The target is a winged helix DNA-binding domain-containing protein from Micrococcales. Its site is mostly helical and rich in nonpolar side chains, with polar and charged residues in the neighbouring loops. The binder is a 66-residue minibinder that meets the site with two helices and the loop between them. All structures and binding effects here are computed by a model, not measured.

Target sequence: MASTDHAGAPGAGLDPVIHPLPRLRICALLDPVTEEEFGALRDLLGVSDSALSKQLAALSDAEYTGQRRAIRGGRSRVWVRLTPRGRRAFRAHVAALTELAAIHPSGSAQRTNKE

Starting binder, the first working design: SIEALRRLTRKVFSAYGTVEGIVRSLERVGYDPEYVAEAKALAKTLLEQAVALREALRIEEERARQ

Modelled complex:
Amino acid sequence: MASTDHAGAPGAGLDPVIHPLPRLRICALLDPVTEEEFGALRDLLGVSDSALSKQLAALSDAEYTGQRRAIRGGRSRVWVRLTPRGRRAFRAHVAALTELAAIHPSGSAQRTNKE
Amino acid sequence: SIEALRRLTRKVFSAYGTVEGIVRSLERVGYDPEYVAEAKALAKTLLEQAVALREALRIEEERARQ
Repeated sequence: MASTDHAGAPGAGLDPVIHPLPRLRICALLDPVTEEEFGALRDLLGVSDSALSKQLAALSDAEYTGQRRAIRGGRSRVWVRLTPRGRRAFRAHVAALTELAAIHPSGSAQRTNKE
Repeated sequence: SIEALRRLTRKVFSAYGTVEGIVRSLERVGYDPEYVAEAKALAKTLLEQAVALREALRIEEERARQ
């Protein structure tokens, strides 16, 4: 799949922008904080600048993340945050996954594959 | 700083908890096994990072006491 932004939808009620694990991880790391430095996020993820930027662009296109630039010690630094919309969408996505498990207690949720 | 490291450690543990909860939910319902396997690997990575950060925090706190 050349693009994972909306292809391979994760199922009804789930957010296709957040469900891909690289973006789910980013949201999970940003949810408990107001903002995080781009470099720190990149280092945690173990990826290149361009790989992180690509994931953040997908989130930003959905209006789920924002960035700000600030000068610190003569250097320009980029700070990343979940927007209020992104935080709500992330928490709703996690809740939807929990609800999926709650309404299928016998493990028959492979509706598209086995039933 | 020690406080910054403490905040980072808490954040990564929080992310681990969220992903681990998702894995448990998806396993219970038999969700797409390939996605679940990848989510388990992510949870493992997050836990390893969190433990490493906690150890780094412990070392920095000990150094500050001396």

## Design 1: position 49

Changing glutamine 49 to lysine is predicted to reduce affinity sharply. In the binder's second helix, Gln49 hydrogen-bonds to the target's Arg25 and the backbone of its Leu44. With lysine, the model finds no reliable pose, perhaps because a positive charge now faces the arginine.

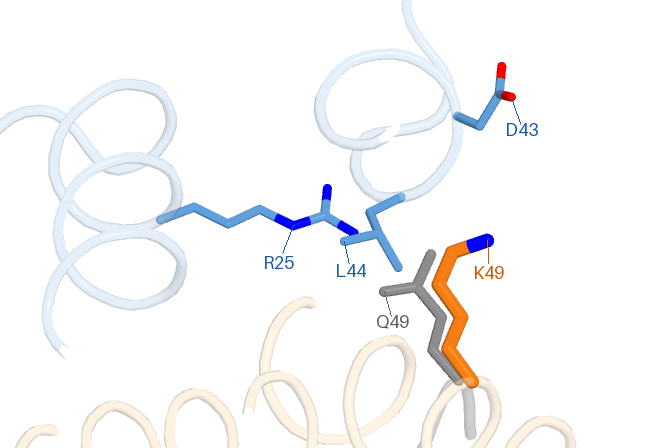
Glutamine 49 to lysine near target Arg25 and Leu44, with the old side chain gray, the new one orange and the target blue. In every panel, a dashed line is a polar contact in that particular model; the text counts only contacts that most of the models share.

## Design 2: position 25

With serine 25 changed to tyrosine, predicted recognition is much poorer. This first-helix serine only grazes the target's Leu97, Thr98 and Ala101. The variant cannot be placed with confidence, suggesting too little room for a large ring.

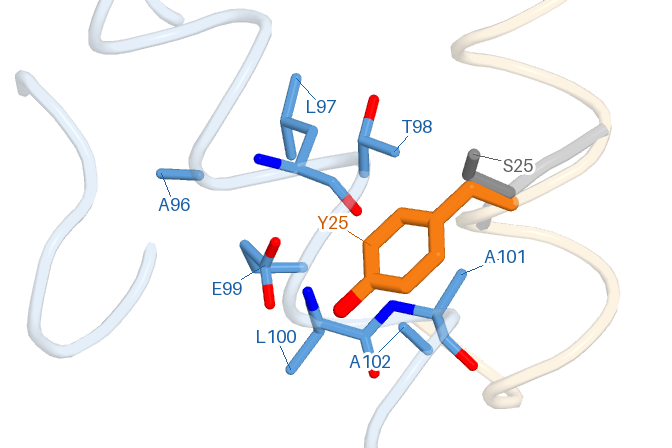
Serine 25 to tyrosine, laid onto the earlier pose, beside target Leu97, Thr98 and Ala101.

## Design 3: position 21

The model places glycine 21 to arginine above the working design. The first-helix glycine has no steady contact, and arginine only brushes the target's Val94 and Thr98. That hardly explains the gain, though replacing glycine may steady the helix. The change is carried forward.

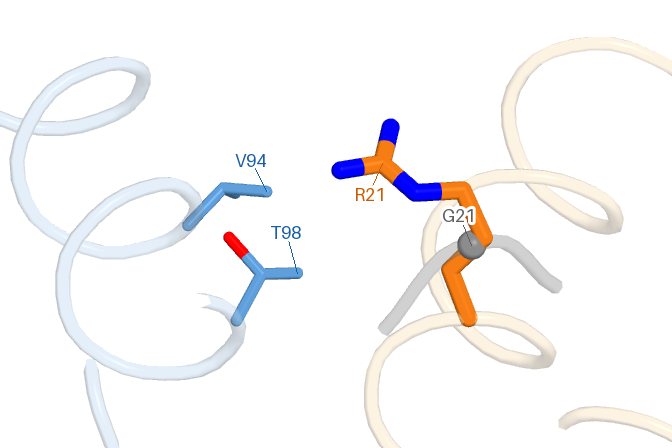
Glycine 21 to arginine near target Val94 and Thr98.

## Design 4: position 15

Alanine 15 to leucine is a large downgrade to predicted binding. From the first helix, alanine fits against the target's Ala28 and Leu29, while leucine keeps only Leu29. The pose shifts, separating binder Lys11 from target Leu29 and binder Thr18 from target Val94. The space appears too tight for leucine.

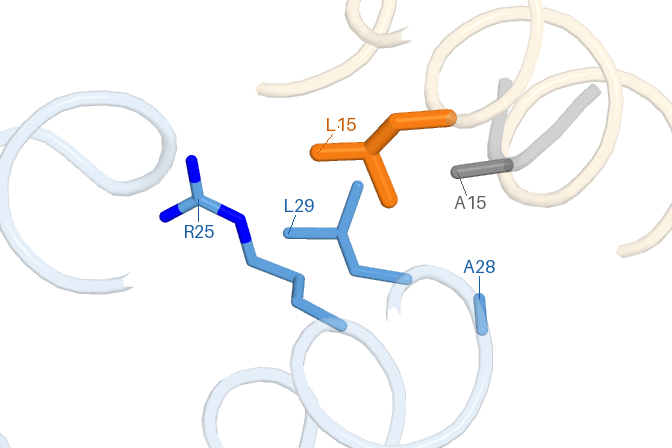
Alanine 15 to leucine beside target Ala28 and Leu29.

## Design 5: position 30

Glycine 30 to alanine leaves predicted affinity about even. Neither residue makes steady target contact from this loop position, and the working design keeps glycine.

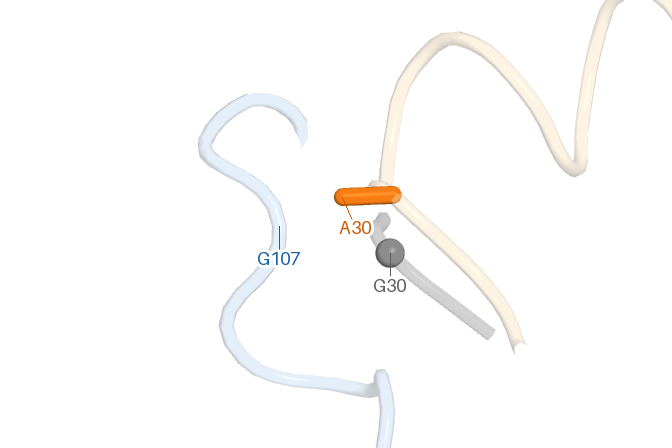
Glycine 30 to alanine with target Gly107.

## Design 6: position 35

With tyrosine 35 changed to proline, modelled engagement falls steeply. The second-helix tyrosine hydrogen-bonds to the side chain and backbone of target His19 and lies against His19 and Leu21. Proline, which has no hydrogen to donate, barely reaches His19. The pose moves, costing binder Tyr31 its bond to His19, and binder Ala39 and Lys11 their contacts with target Leu21 and Leu29, respectively.

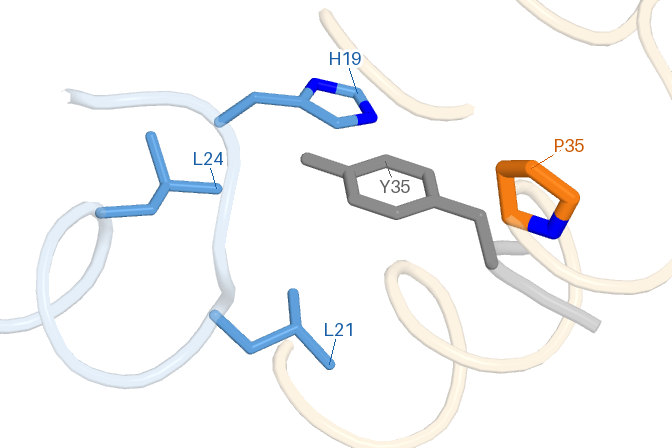
Tyrosine 35 to proline beside target His19 and Leu21.

## Design 7: position 11

Lysine 11 to alanine is predicted to enhance affinity. The first-helix lysine touches the target's Leu29, Pro32 and Val33 and forms a salt bridge with its Glu36. Alanine retains only Leu29, but binder Arg7 takes over Val33 and the salt bridge, and binder Leu8 settles against Glu36. The shorter side chain probably makes room for these neighbours. Ala11 joins Arg21 in the working design.

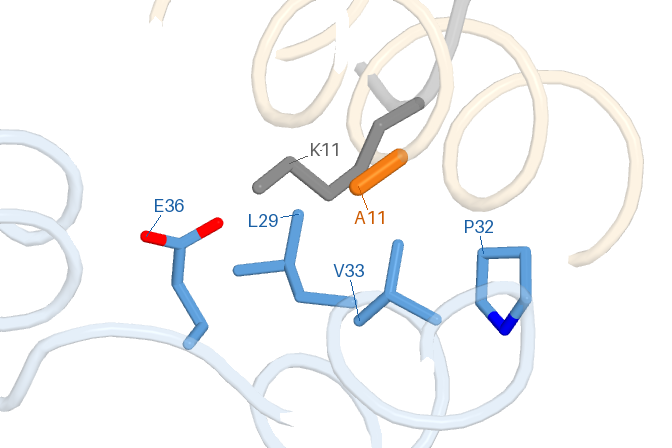
Lysine 11 to alanine among target Leu29, Pro32, Val33 and Glu36.

## Design 8: position 38

With glutamate 38 changed to aspartate, predicted recognition is intact. Either acid only skims target Leu21 from the second helix. Binder Ser25 loses hydrogen bonds to the backbone of target Leu97 and Thr98, and binder Gln49 stops packing on target Leu44, at no evident cost. The change is not kept.

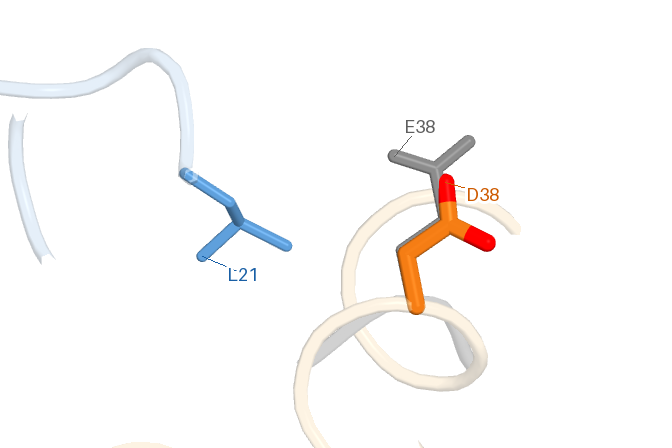
Glutamate 38 to aspartate near target Leu21.

## Design 9: position 12

The model ranks valine 12 to leucine level with the working design. Both cover the target's Leu29 and Leu44 from the first helix, so this greasy patch seems to accept either size. Valine stays.

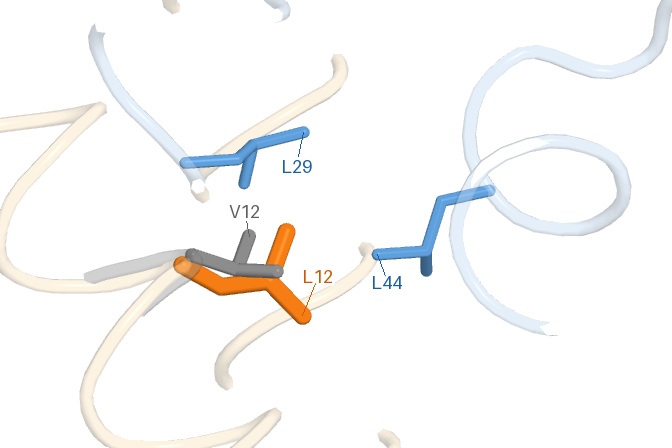
Valine 12 to leucine against target Leu29 and Leu44.

## Design 10: position 39

Alanine 39 to leucine is neutral for predicted binding. Both rest on target Leu21 from the second helix. Binder Glu38 gains contact with Leu21, while binder Ile22 leaves target Leu24 and binder Ser25 loses its bonds to the target backbone. These shifts may offset one another, and alanine stays.

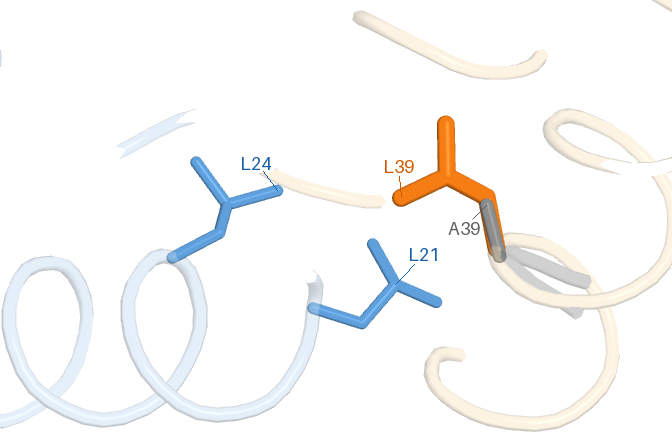
Alanine 39 to leucine near target Leu21 and Leu24.

## Design 11: position 11

Alanine 11 to serine gives roughly the same predicted affinity. Serine still touches target Leu29 and adds a hydrogen bond to its backbone. Small size seems to matter more here than polarity, and Ala11 remains.

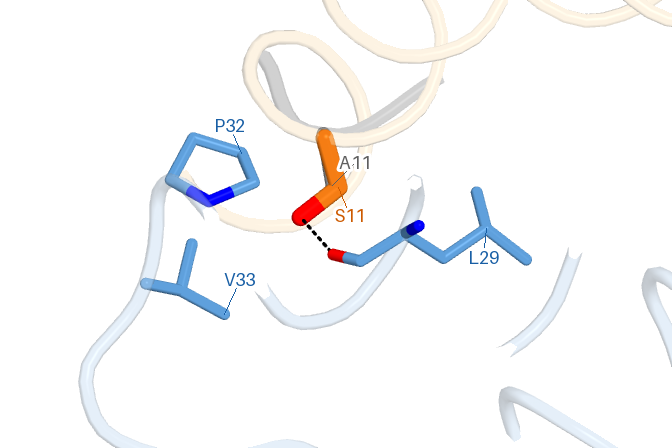
Alanine 11 to serine beside target Leu29, Pro32 and Val33.

## Design 12: position 30

With glycine 30 changed to asparagine, modelled engagement is essentially unchanged. Like glycine and alanine, asparagine finds no lasting target partner from the loop. Binder Ser25 again gives up its bonds to the target backbone. Glycine is retained.

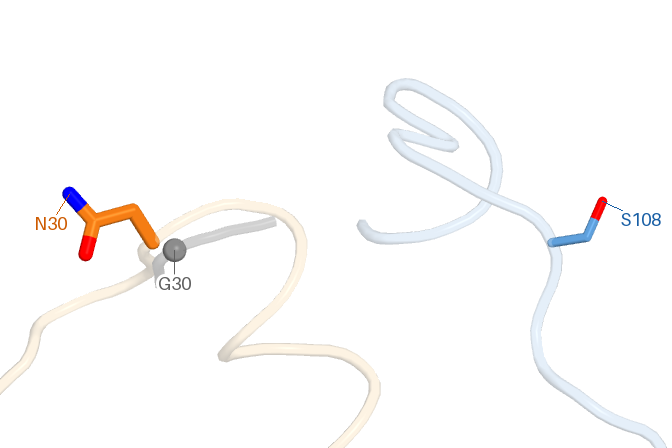
Glycine 30 to asparagine with target Ser108.

## Design 13: position 19

Valine 19 to glutamate is predicted to reduce affinity. The first-helix valine lightly touches target Leu24, whereas glutamate grazes target Arg25 and Ala28 without forming a salt bridge. Binder Thr18 and Glu38 gain contacts, but binder Arg7, Leu8 and Val12 lose their packing on target Val33, Glu36 and Leu29, respectively. An unpaired charge may unsettle the helix's fit.

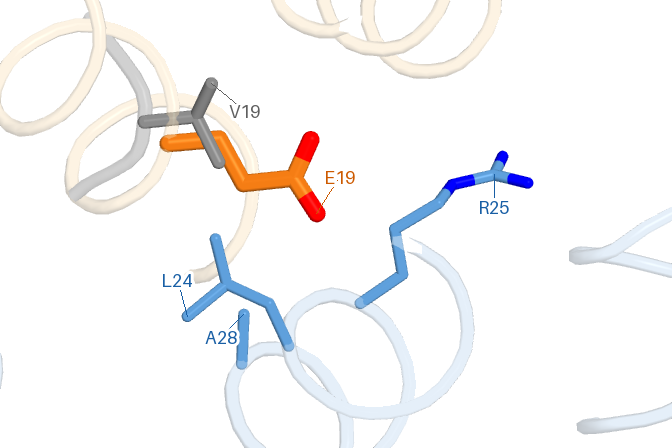
Valine 19 to glutamate near target Leu24, Arg25 and Ala28.

## Design 14: position 35

With tyrosine 35 changed to leucine, predicted recognition is far poorer, and no dependable pose emerges. Leucine suits a helix, yet like proline it lacks the ring and hydroxyl that engage target His19 and Leu21. Losing those features plausibly explains both results.

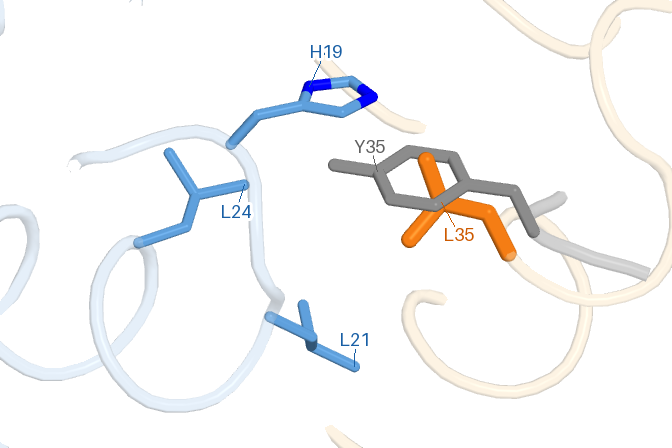
Tyrosine 35 to leucine beside target His19 and Leu21.

## Design 15: position 38

The model puts glutamate 38 to serine on a par with the working design. Contact with target Leu21 remains marginal, so neither length nor charge seems important here. Glutamate stays.

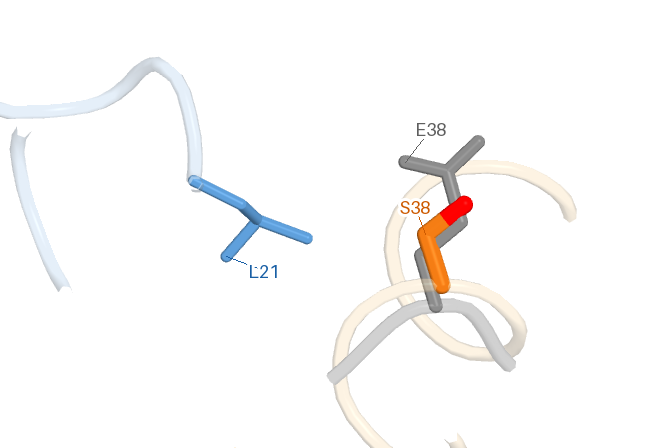
Glutamate 38 to serine near target Leu21.

## Design 16: position 39

Alanine 39 to valine makes little difference to predicted binding. Like leucine, valine keeps the contact with target Leu21 and brings binder Glu38 against it. Extra bulk is tolerated without apparent benefit, and the change is set aside.

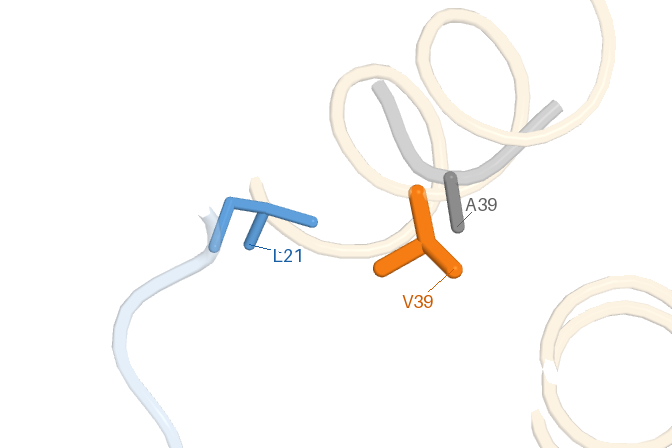
Alanine 39 to valine against target Leu21.

## Design 17: position 46

Leucine 46 to glutamine leaves predicted affinity near parity. Both merely brush target Arg25 from the second helix, and the amide forms no hydrogen bond with it. Small contact shifts elsewhere have no clear effect. Leucine is retained.

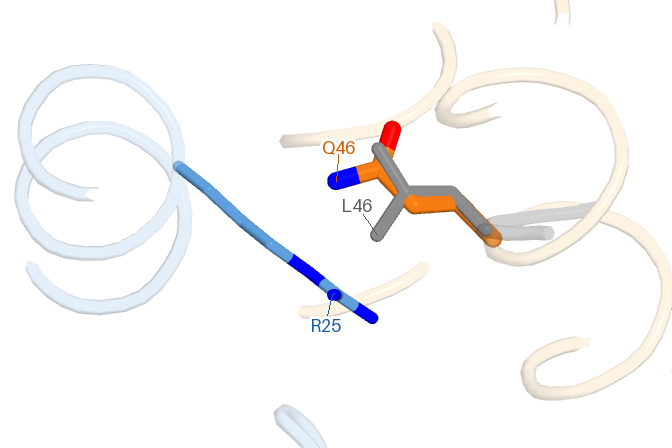
Leucine 46 to glutamine near target Arg25.

## Design 18: position 8

With leucine 8 changed to methionine, modelled engagement holds steady. The first-helix leucine touches target Glu36, and the longer methionine also reaches target Ala40 and Leu44. Binder Ser25 gains a bond to the backbone of target Ala101. The added contacts bring no clear advantage, so leucine stays.

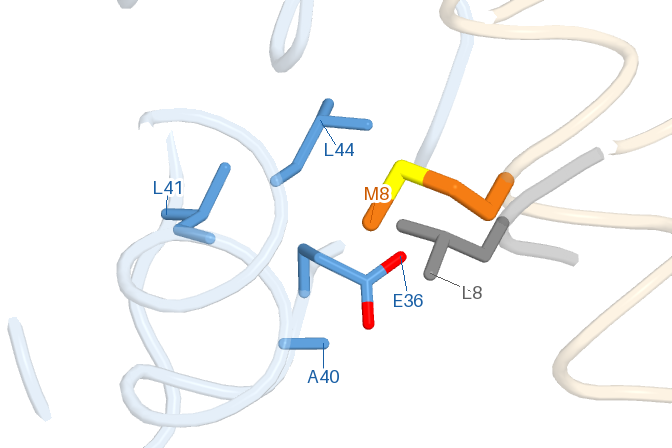
Leucine 8 to methionine near target Glu36, Ala40 and Leu44.

## Design 19: position 29

Valine 29 to isoleucine is predicted to be affinity-neutral. Both branched side chains, at the end of the first helix, nestle against the target's Leu100, Ala101 and His104. The extra carbon finds no new partner, and binder Ser25 loses its bonds to the target backbone. Valine stays.

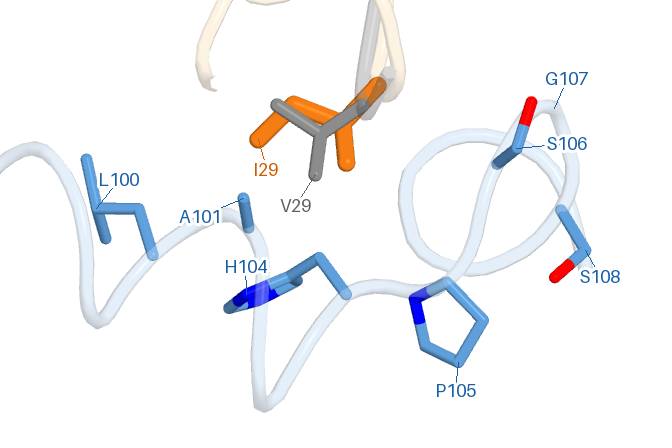
Valine 29 to isoleucine against target Leu100, Ala101 and His104.

## The resulting binder

The best design overall is design 7, combining glycine 21 to arginine with lysine 11 to alanine. Its predicted binding is far better than the start's, and its interface is modelled with confidence.

Final sequence: SIEALRRLTRAVFSAYGTVERIVRSLERVGYDPEYVAEAKALAKTLLEQAVALREALRIEEERARQ

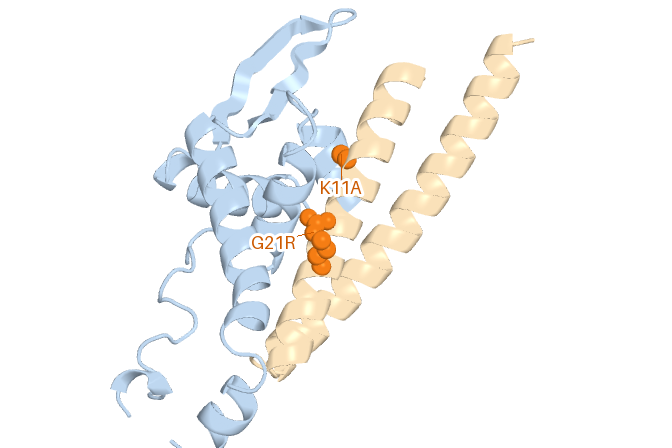
The final complex, with the target pale blue, the binder pale orange and the changed side chains as orange spheres.

## What the target wants

The predictions favor a binder with polar anchors around a close-fitting nonpolar face. Binder Tyr35 offers a ring and hydroxyl to the target's His19 and Leu21, and binder Gln49 offers a neutral amide to the target's Arg25 and Leu44 backbone. A small residue at binder position 11, alanine or serine, appears to let binder Arg7 pair with target Glu36. Arginine is preferred to glycine at binder position 21, for reasons the contacts leave unclear.

Along the binder's first helix, the model favors keeping Ala15 and Ser25 small and Val19 uncharged. Medium nonpolar side chains at binder positions 12 and 29 suit the target patches around Leu29 and Leu100. Binder Ile22, Tyr31 and Leu42 also make contacts but are untested. Binder positions 8, 30, 38, 39 and 46 tolerate the changes tried, with no predicted gain.

The changes to avoid, on these predictions, are bulk at binder positions 15 and 25, an acid at 19, lysine at 11 or 49, and loss of the tyrosine at 35.